# Nanobody contacts with small ribosomal subunit protein uS19

Target, small ribosomal subunit protein uS19: MARSLKKGPFVDGHLMTKIEKLNETDKKQVVKTWSRRSTIFPQFIGHTIAVYDGRKHVPVFISEDMVGHKLGEFAPTRTYKGHASDDKKTRR

Starting nanobody (VHH): QLQLVESGGGLVQAGGSLRLSCTASGSVYLMGWFRQGPGKEREFVAVIRTNSGRIYYVDSVKGRFTISRDNAKNTLYLQMNSLKSEDTAVYYCAARRSRSGTRFYWGKGTRVTVSS

Predicted starting complex, target first:
């Protein structure tokens, strides 16, 4: 097990500020971020965060069991492999 | 609304132990401890989802701190062992009342000072 530095977990300040403002007004809206390395803090629970995967922002709904993980874990980078097709998108 | 009252902070030597308590005035869906050290941003320490009992710790305290809850007393505890000077902070109890809302409620904080 790798030893952590004594500093607390990383979170992008702009992301946290946006989330905390939404919490103060008891609102939900999708929040875009490029910060794949941000740690999921408890303030994030119940929000949808659109996390950049290298191509587009992928919406990720945050549940409590995600706390302590990094946002990028839930928006993996991937390469199209050319066998199973997902060319047709289902709009929601 | 919801009131959170922390207690148990104080001065302790490195290597020592301290137990924090937080009593909530009503039902909560999520409770936890946060801390803010000198010149640092506030960080979470440990949280518990009250109905499932699932617990999440920040890596820096794993194996040293234990969160627990007495449902009958509506009280959250943080047992802090093997304290280090880096653990010096104001510790805040925080809670969410419901799954559907996003609002967090915060206590006033209790100060923990770890002397070397």
């Amino acid at each position: 097990m790798a030893r952590s530095l004594k500093k607390g977990p990383f979170v992008d300040g702009h992301l946290m500020t946006k989330i905390e403002k939404l919490n103060e007004t008891d609102k939900k809206q999708v929040v875009k971020t490029w910060s794949r390395r941000s740690t999921i803090f408890p303030q994030f629970i119940g929000h949808t965060i659109a996390v950049y995967d290298g191509r587009k922002h992928v919406p990720v709904f945050i549940s409590e069991d995600m706390v302590g993980h990094k946002l990028g874990e839930f928006a993996p980078t991937r390469t199209y492999k050319g066998h199973a097709s997902d060319d047709k998108k289902t709009r929601r | 609304q919801l009131q959170l009252v922390e207690s148990g902070g104080g001065l302790v030597q490195a290597g020592g132990s301290l137990r924090l308590s937080c009593t909530a005035s009503g039902s909560v869906y999520l409770m936890g401890w946060f801390r803010q050290g000198p010149g640092k941003e506030r960080e979470f320490v440990a949280v518990i989802r009250t109905n499932s009992g699932r617990i999440y710790y920040v890596d820096s305290v794993k194996g040293r701190f234990t969160i627990s809850r007495d449902n009958a007393k509506n009280t959250l505890y943080l047992q802090m062992n093997s304290l280090k000077s880096e653990d010096t902070a104001v510790y805040y109890c925080a809670a969410r009342r419901s799954r559907s809302g996003t609002r967090f409620y915060w206590g006033k904080g209790t100060r923990v000072t770890v002397s070397s």

The site comprised three stretches of the target: a helix end and loop at Leu22 to Lys28, a patch from Pro42 to His47, and acidic Glu64 and Asp65 with nearby Val67. Numbering is sequential along each chain and follows no antibody scheme.

All structures and effects on binding described here were computed rather than measured. Each step altered the parent sequence, meaning the best design up to that point, and its changes were carried forward only where stated.

## The Ile45 patch and its neighbors

Step 1 combined R54G and R96Y. Binder Arg54 had only grazed target Asp65, while Arg96 hydrogen-bonded to the backbone of target Ile45. The changes were predicted to render the binder far less sticky toward the target. No reliable pose emerged, possibly because a rigid tyrosine could not reach the backbone as arginine had.

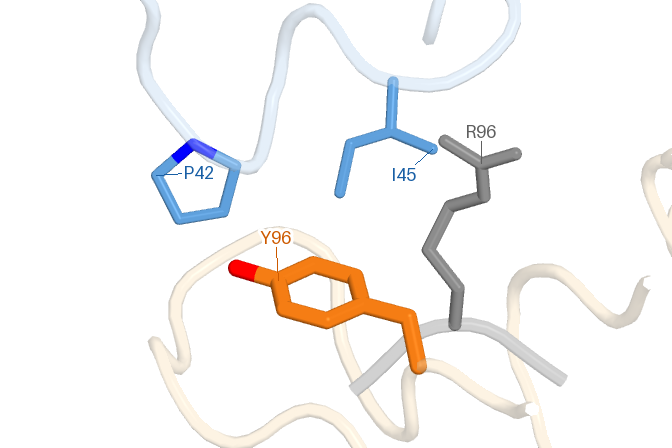
R96Y near target Pro42 and Ile45, with the old side chain gray, the new one orange and target residues blue. Throughout, dashed lines are the polar contacts of just the one model drawn; the text counts only contacts that most of the models share.

Step 2 paired R96V, at the same Ile45 contact, with T102N. Binder Thr102 had hydrogen-bonded to target Asn23 and Asp26 and rested against Asn23, Lys28 and His47. If both were introduced, binding was expected to weaken sharply. The binder could not be placed with confidence. Valine has no side-chain hydrogen-bond donor, and asparagine may have fitted less snugly than threonine.

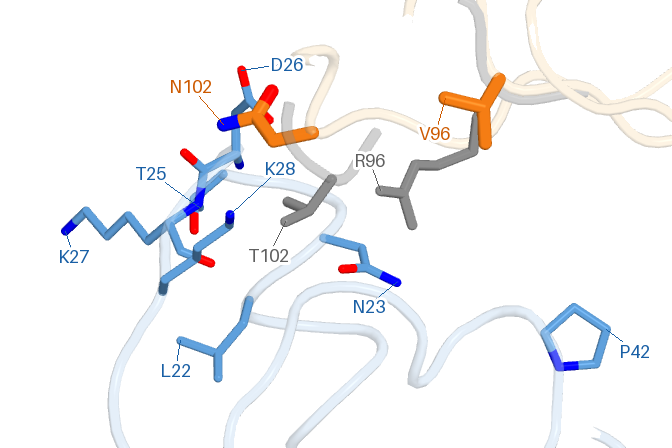
T102N and R96V laid onto the parent's pose, with target Leu22, Asn23, Thr25 to Lys28 and Pro42.

Step 3 made R96K and F104R, replacing the binder's Ile45 partner and a ring that lay against target Pro42 and Gln43. Predicted binding worsened greatly, and the pose became uncertain. Lysine kept the charge but lacked arginine's spread of donors, while a charged group at 104 probably suited the nonpolar proline poorly.

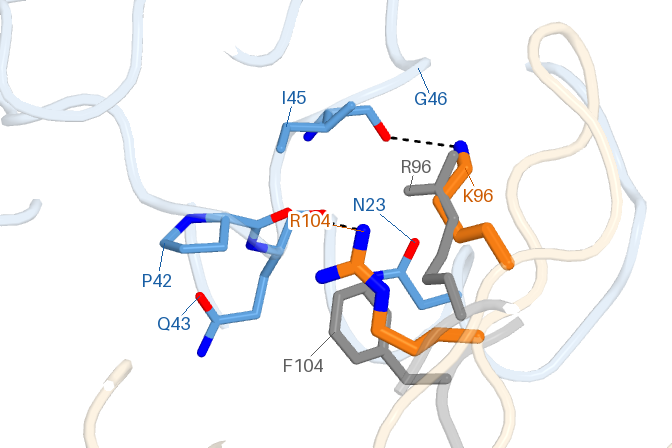
F104R and R96K with target Asn23, Pro42, Gln43, Ile45 and Gly46.

Step 4 introduced L30Y and N51R. Binder Leu30 had leaned on target Ile45, and Asn51 had no lasting partner. The pair rendered the modelled binder much less sticky. There was no dependable pose to explain why, although both replacements were bulkier and could have crowded the interface.

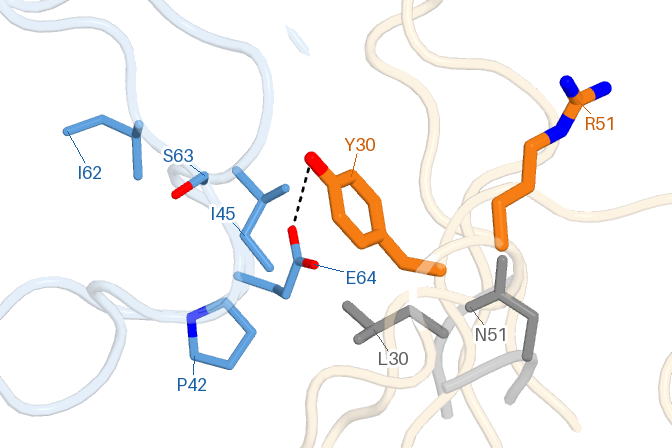
L30Y and N51R with target Pro42, Ile45 and Ile62 to Glu64.

Step 5 tried L30H and F104M, altering the binder's nonpolar contacts with target Ile45 and with Pro42 and Gln43. With these in place, binding was predicted to weaken greatly. No convincing complex formed, perhaps because histidine was too polar for isoleucine or methionine lacked a ring's flat face.

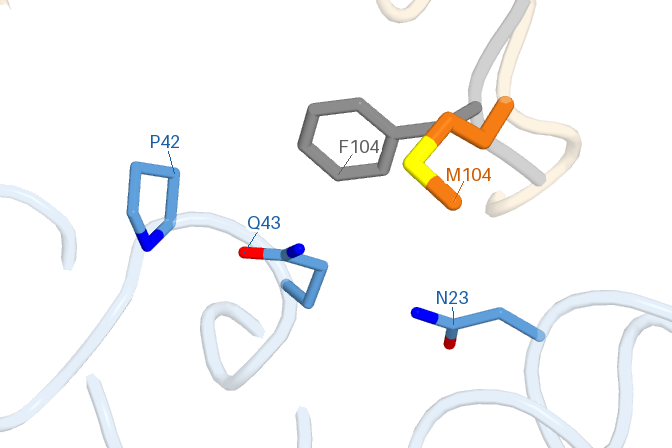
F104M laid onto the parent's pose, beside target Asn23, Pro42 and Gln43.

## The Asp26 loop and adjoining contacts

Step 6 combined R99S and T102V. Binder Arg99 had no consistent contact, while Thr102 sat among target Asn23, Asp26, Lys28 and His47. Predicted binding improved, and this variant became the parent sequence.

Val102 gave up threonine's side-chain hydrogen bonds but nestled against all four residues and kept the backbone hydrogen bond to Asp26. Ser99 brushed target Lys28, and binder Arg54 gained a salt bridge to target Asp65. Valine has nearly threonine's shape, so fit may have mattered more here than the hydroxyl. Removing a positive charge near Lys28 could also have helped, and neither change was tested alone.

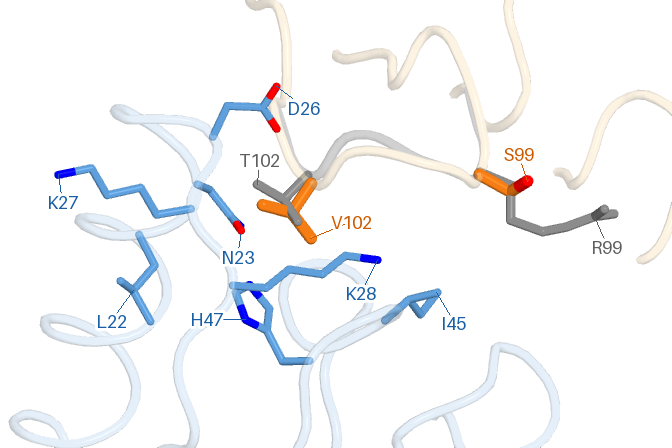
T102V and R99S with target Leu22, Asn23, Asp26 to Lys28, Ile45 and His47.

Step 7 made R49Y and V102H. Binder Arg49 had formed a salt bridge with target Glu64, and Val102 had fitted between the target's Asp26 loop and His47. The changes were predicted to leave the binder far less sticky, with no trustworthy pose. Tyrosine could not supply the charge, and histidine may have been too large for valine's place.

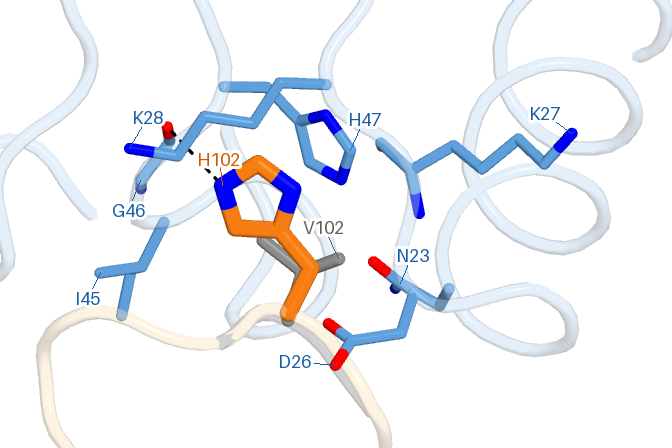
V102H with target Asn23, Asp26 to Lys28 and Ile45 to His47.

Step 8 paired R49K, at the bridge to target Glu64, with F104L, at the contact with target Pro42 and Gln43. If both were made, binding was expected to weaken. Lys49 kept the salt bridge, but Leu104 touched only Gln43. The binder also lost Arg54's bridge to Asp65, Val102's packing with Asn23 and Arg103's hydrogen bond to the Glu24 backbone. Losing the ring over Pro42 may have loosened the wider interface, though lysine could have contributed.

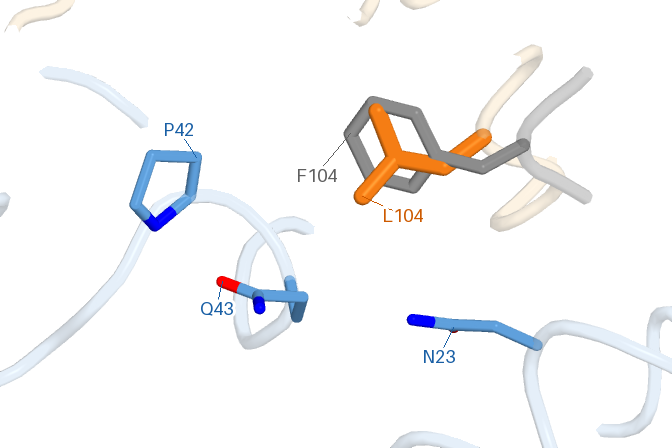
F104L beside target Asn23, Pro42 and Gln43.

Step 9 introduced V102N and R103T. Both binder residues had lain against target Asp26 and made backbone hydrogen bonds to it, and Arg103 also bonded to the Glu24 backbone. Computed binding worsened sharply, leaving the pose unresolved. Threonine was probably too short to reach Glu24, and asparagine may have packed less well than valine.

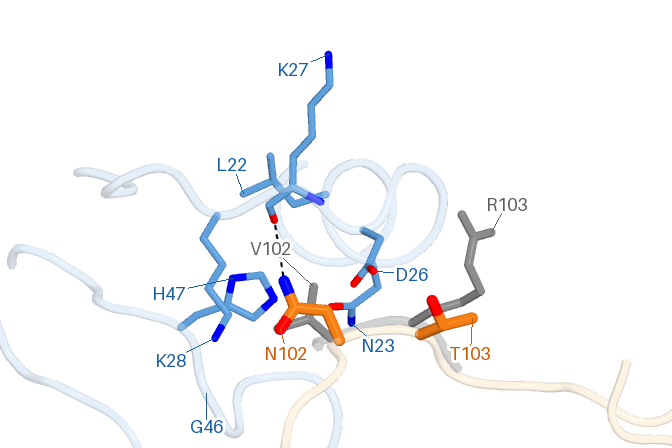
V102N and R103T with target Leu22, Asn23, Asp26 to Lys28, Gly46 and His47.

Step 10 tried L30R and V102T. Binder Leu30 by then only skimmed target Ile45, while Val102 sat against the Asp26 loop. The pair rendered the binder much less sticky in the prediction, and no reliable pose remained. Thr102 had been compatible with the starting pose, so a charged Arg30 beside nonpolar Ile45 was the likelier cause, though it was not isolated.

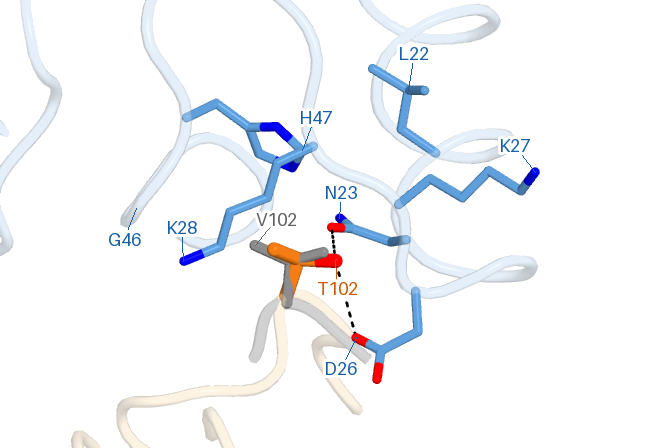
V102T with target Leu22, Asn23, Asp26 to Lys28, Gly46 and His47.

## Around Glu24, Pro42 and Asp65

Step 11 combined R103S and F104L. Binder Arg103 had engaged target Glu24 and Asp26, and Phe104 had covered Pro42 and Gln43. With both introduced, binding was predicted to weaken greatly, and the binder had no clear placement. Leu104 had still allowed a pose in step 8, which suggested that shortening residue 103 added to the damage.

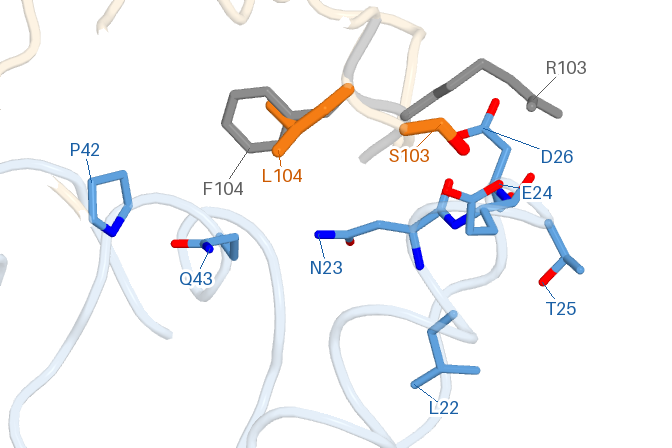
F104L and R103S laid onto the parent's pose, with target Leu22 to Asp26, Pro42 and Gln43.

Step 12 made R96Q and R103Y, replacing the binder arginines that bonded to the target backbone at Ile45 and Glu24. Predicted binding worsened greatly, without a credible pose. Backbone carbonyls are good partners for arginine's long, charged hydrogen-bond donor, and the neutral replacements may have matched neither its reach nor its strength.

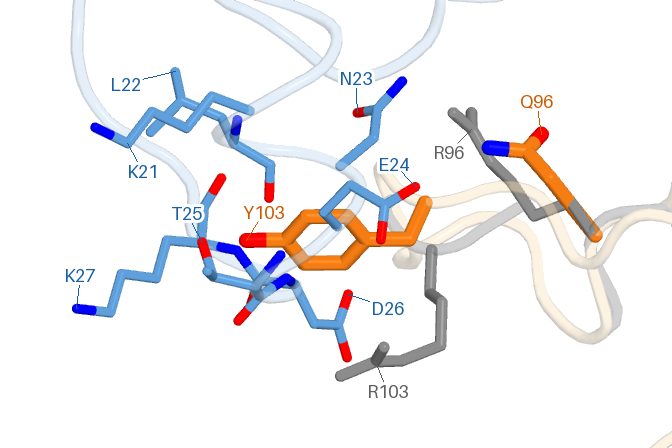
R103Y and R96Q laid onto the parent's pose, with target Lys21 to Lys27.

Step 13 paired R54K with F104W. Binder Arg54 had formed a salt bridge with target Asp65, and Phe104 had rested on Pro42 and Gln43. The changes were predicted to render the binder stickier, and both entered the parent sequence.

Lys54 preserved the salt bridge. Trp104 stayed on Pro42 and contacted target Asn23 in place of Gln43, while binder Leu30 settled back against target Ile45. The larger ring plausibly helped by spanning two stretches of the site, although its effect was not separated from that of Lys54.

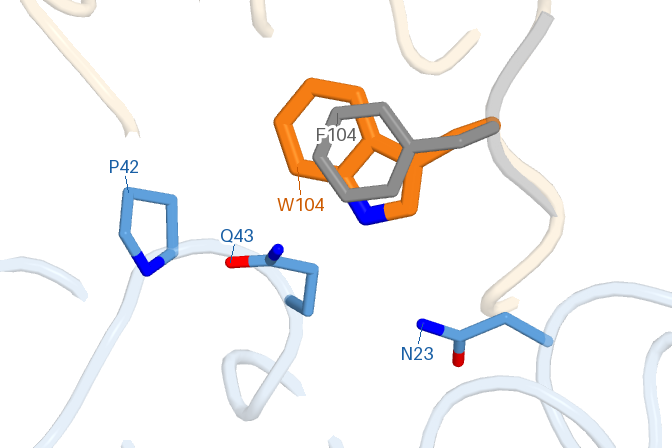
F104W beside target Asn23, Pro42 and Gln43.

## From Asn23 across to Ile45

Step 14 introduced R96Q and G101S. Binder Arg96 had held the target's Ile45 backbone, and Gly101 had lightly touched Asp26. If both were made, binding was expected to weaken sharply. No dependable pose was found. Glutamine may have fallen short of Ile45, or serine may have restricted a loop shape that glycine allowed.

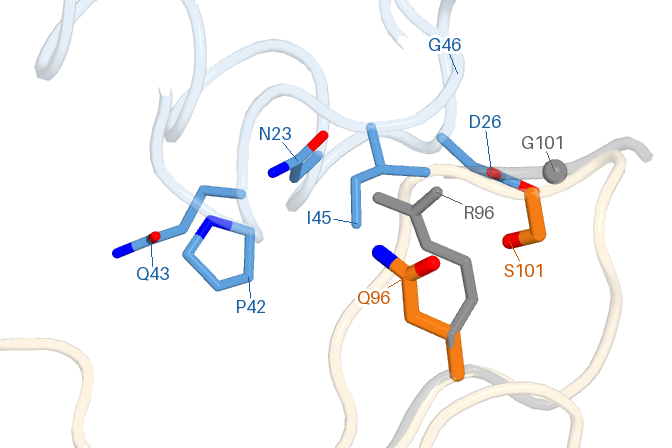
R96Q and G101S laid onto the parent's pose, with target Asn23, Asp26, Pro42, Gln43, Ile45 and Gly46.

Step 15 tried R103L and W104Y. Binder Arg103 had contacted target Glu24 and Asp26, and Trp104 had spanned Asn23 and Pro42. Modelled binding worsened greatly, and the pose was uncertain. Leucine's side chain could not donate a hydrogen bond, and tyrosine's smaller ring may have covered too little surface.

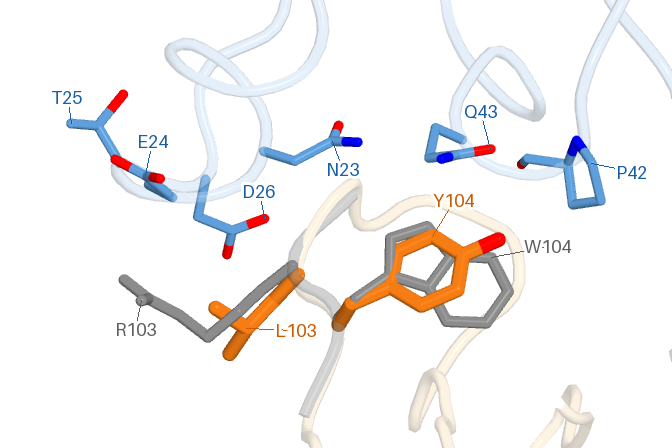
R103L and W104Y laid onto the parent's pose, with target Asn23 to Asp26, Pro42 and Gln43.

Step 16 combined L30Q and S100G. Binder Leu30 had pressed against target Ile45, while Ser100 had just reached Lys28. The pair was predicted to make the binder far less sticky. A pose persisted, but Gln30 only grazed Ile45 and Gly100 had no stable contact. Binder Tyr29 lost its hydrogen bond to target Glu64, while Arg96 gained one to target Asn23. Weaker nonpolar packing or a more flexible loop could have accounted for the drop.

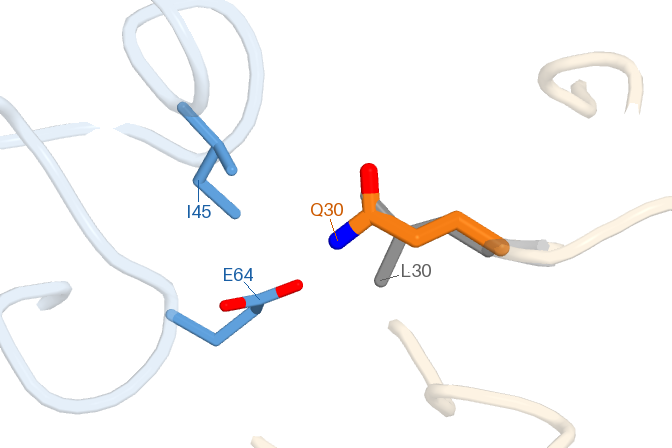
L30Q with target Ile45 and Glu64.

Step 17 made R96F and R103Y, at the binder's hydrogen bonds to the target backbone at Ile45 and Glu24. With these introduced, binding was expected to weaken greatly. The binder could not be reliably positioned, suggesting that aromatic bulk did not substitute for the arginines' polar contacts.

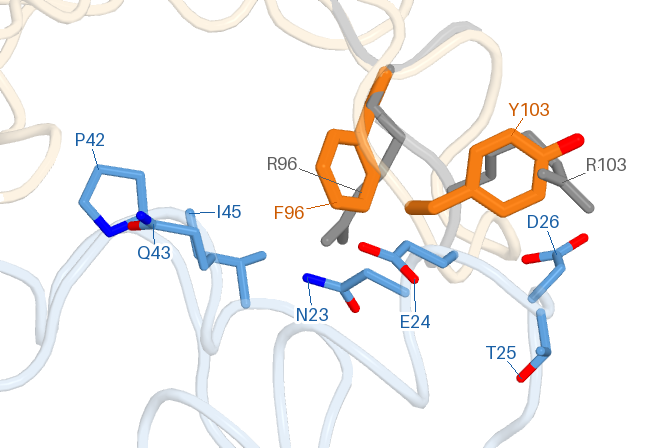
R96F and R103Y laid onto the parent's pose, with target Asn23 to Asp26, Pro42, Gln43 and Ile45.

## The whole interface

The best design came from step 13 and carried R54K, R99S, T102V and F104W. Its predicted binding was far better than the starting nanobody's, with moderate confidence in the modelled interface.

Final sequence: QLQLVESGGGLVQAGGSLRLSCTASGSVYLMGWFRQGPGKEREFVAVIRTNSGKIYYVDSVKGRFTISRDNAKNTLYLQMNSLKSEDTAVYYCAARRSSSGVRWYWGKGTRVTVSS

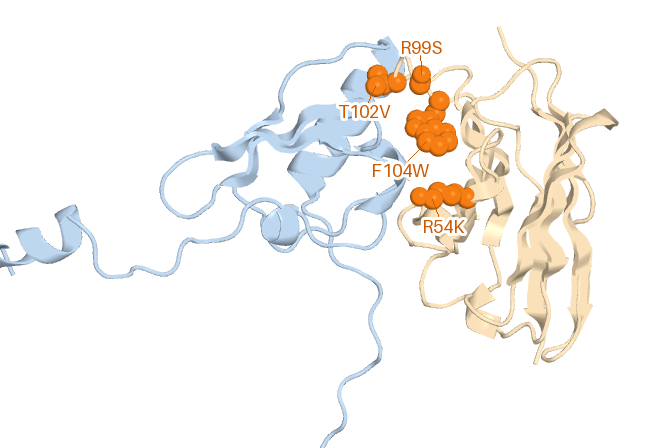
The final complex, with the target pale blue, the binder pale orange and side chains that differ from the start as orange spheres.

The predictions favored a compact, branched valine at binder position 102, between the target's Asp26 loop and His47, and a broad tryptophan at 104, across Asn23 and Pro42. They favored arginines at 96 and 103 for the backbone of target Ile45 and Glu24, and nonpolar Leu30 against Ile45. Positive side chains at 49 and 54 paired with target Glu64 and Asp65, supported by hydrogen bonds from binder Tyr29 and Tyr56. Binder Phe34, Phe44 and Val47 covered target Pro42 and Gln43 but were never varied.

The predictions argued against replacing Arg96 or Arg103, putting polar or bulkier residues at 30, using asparagine or histidine at 102, removing the charge at 49, or shrinking or removing the ring at 104. Because every step made two changes, these preferences remained inferences about the individual positions.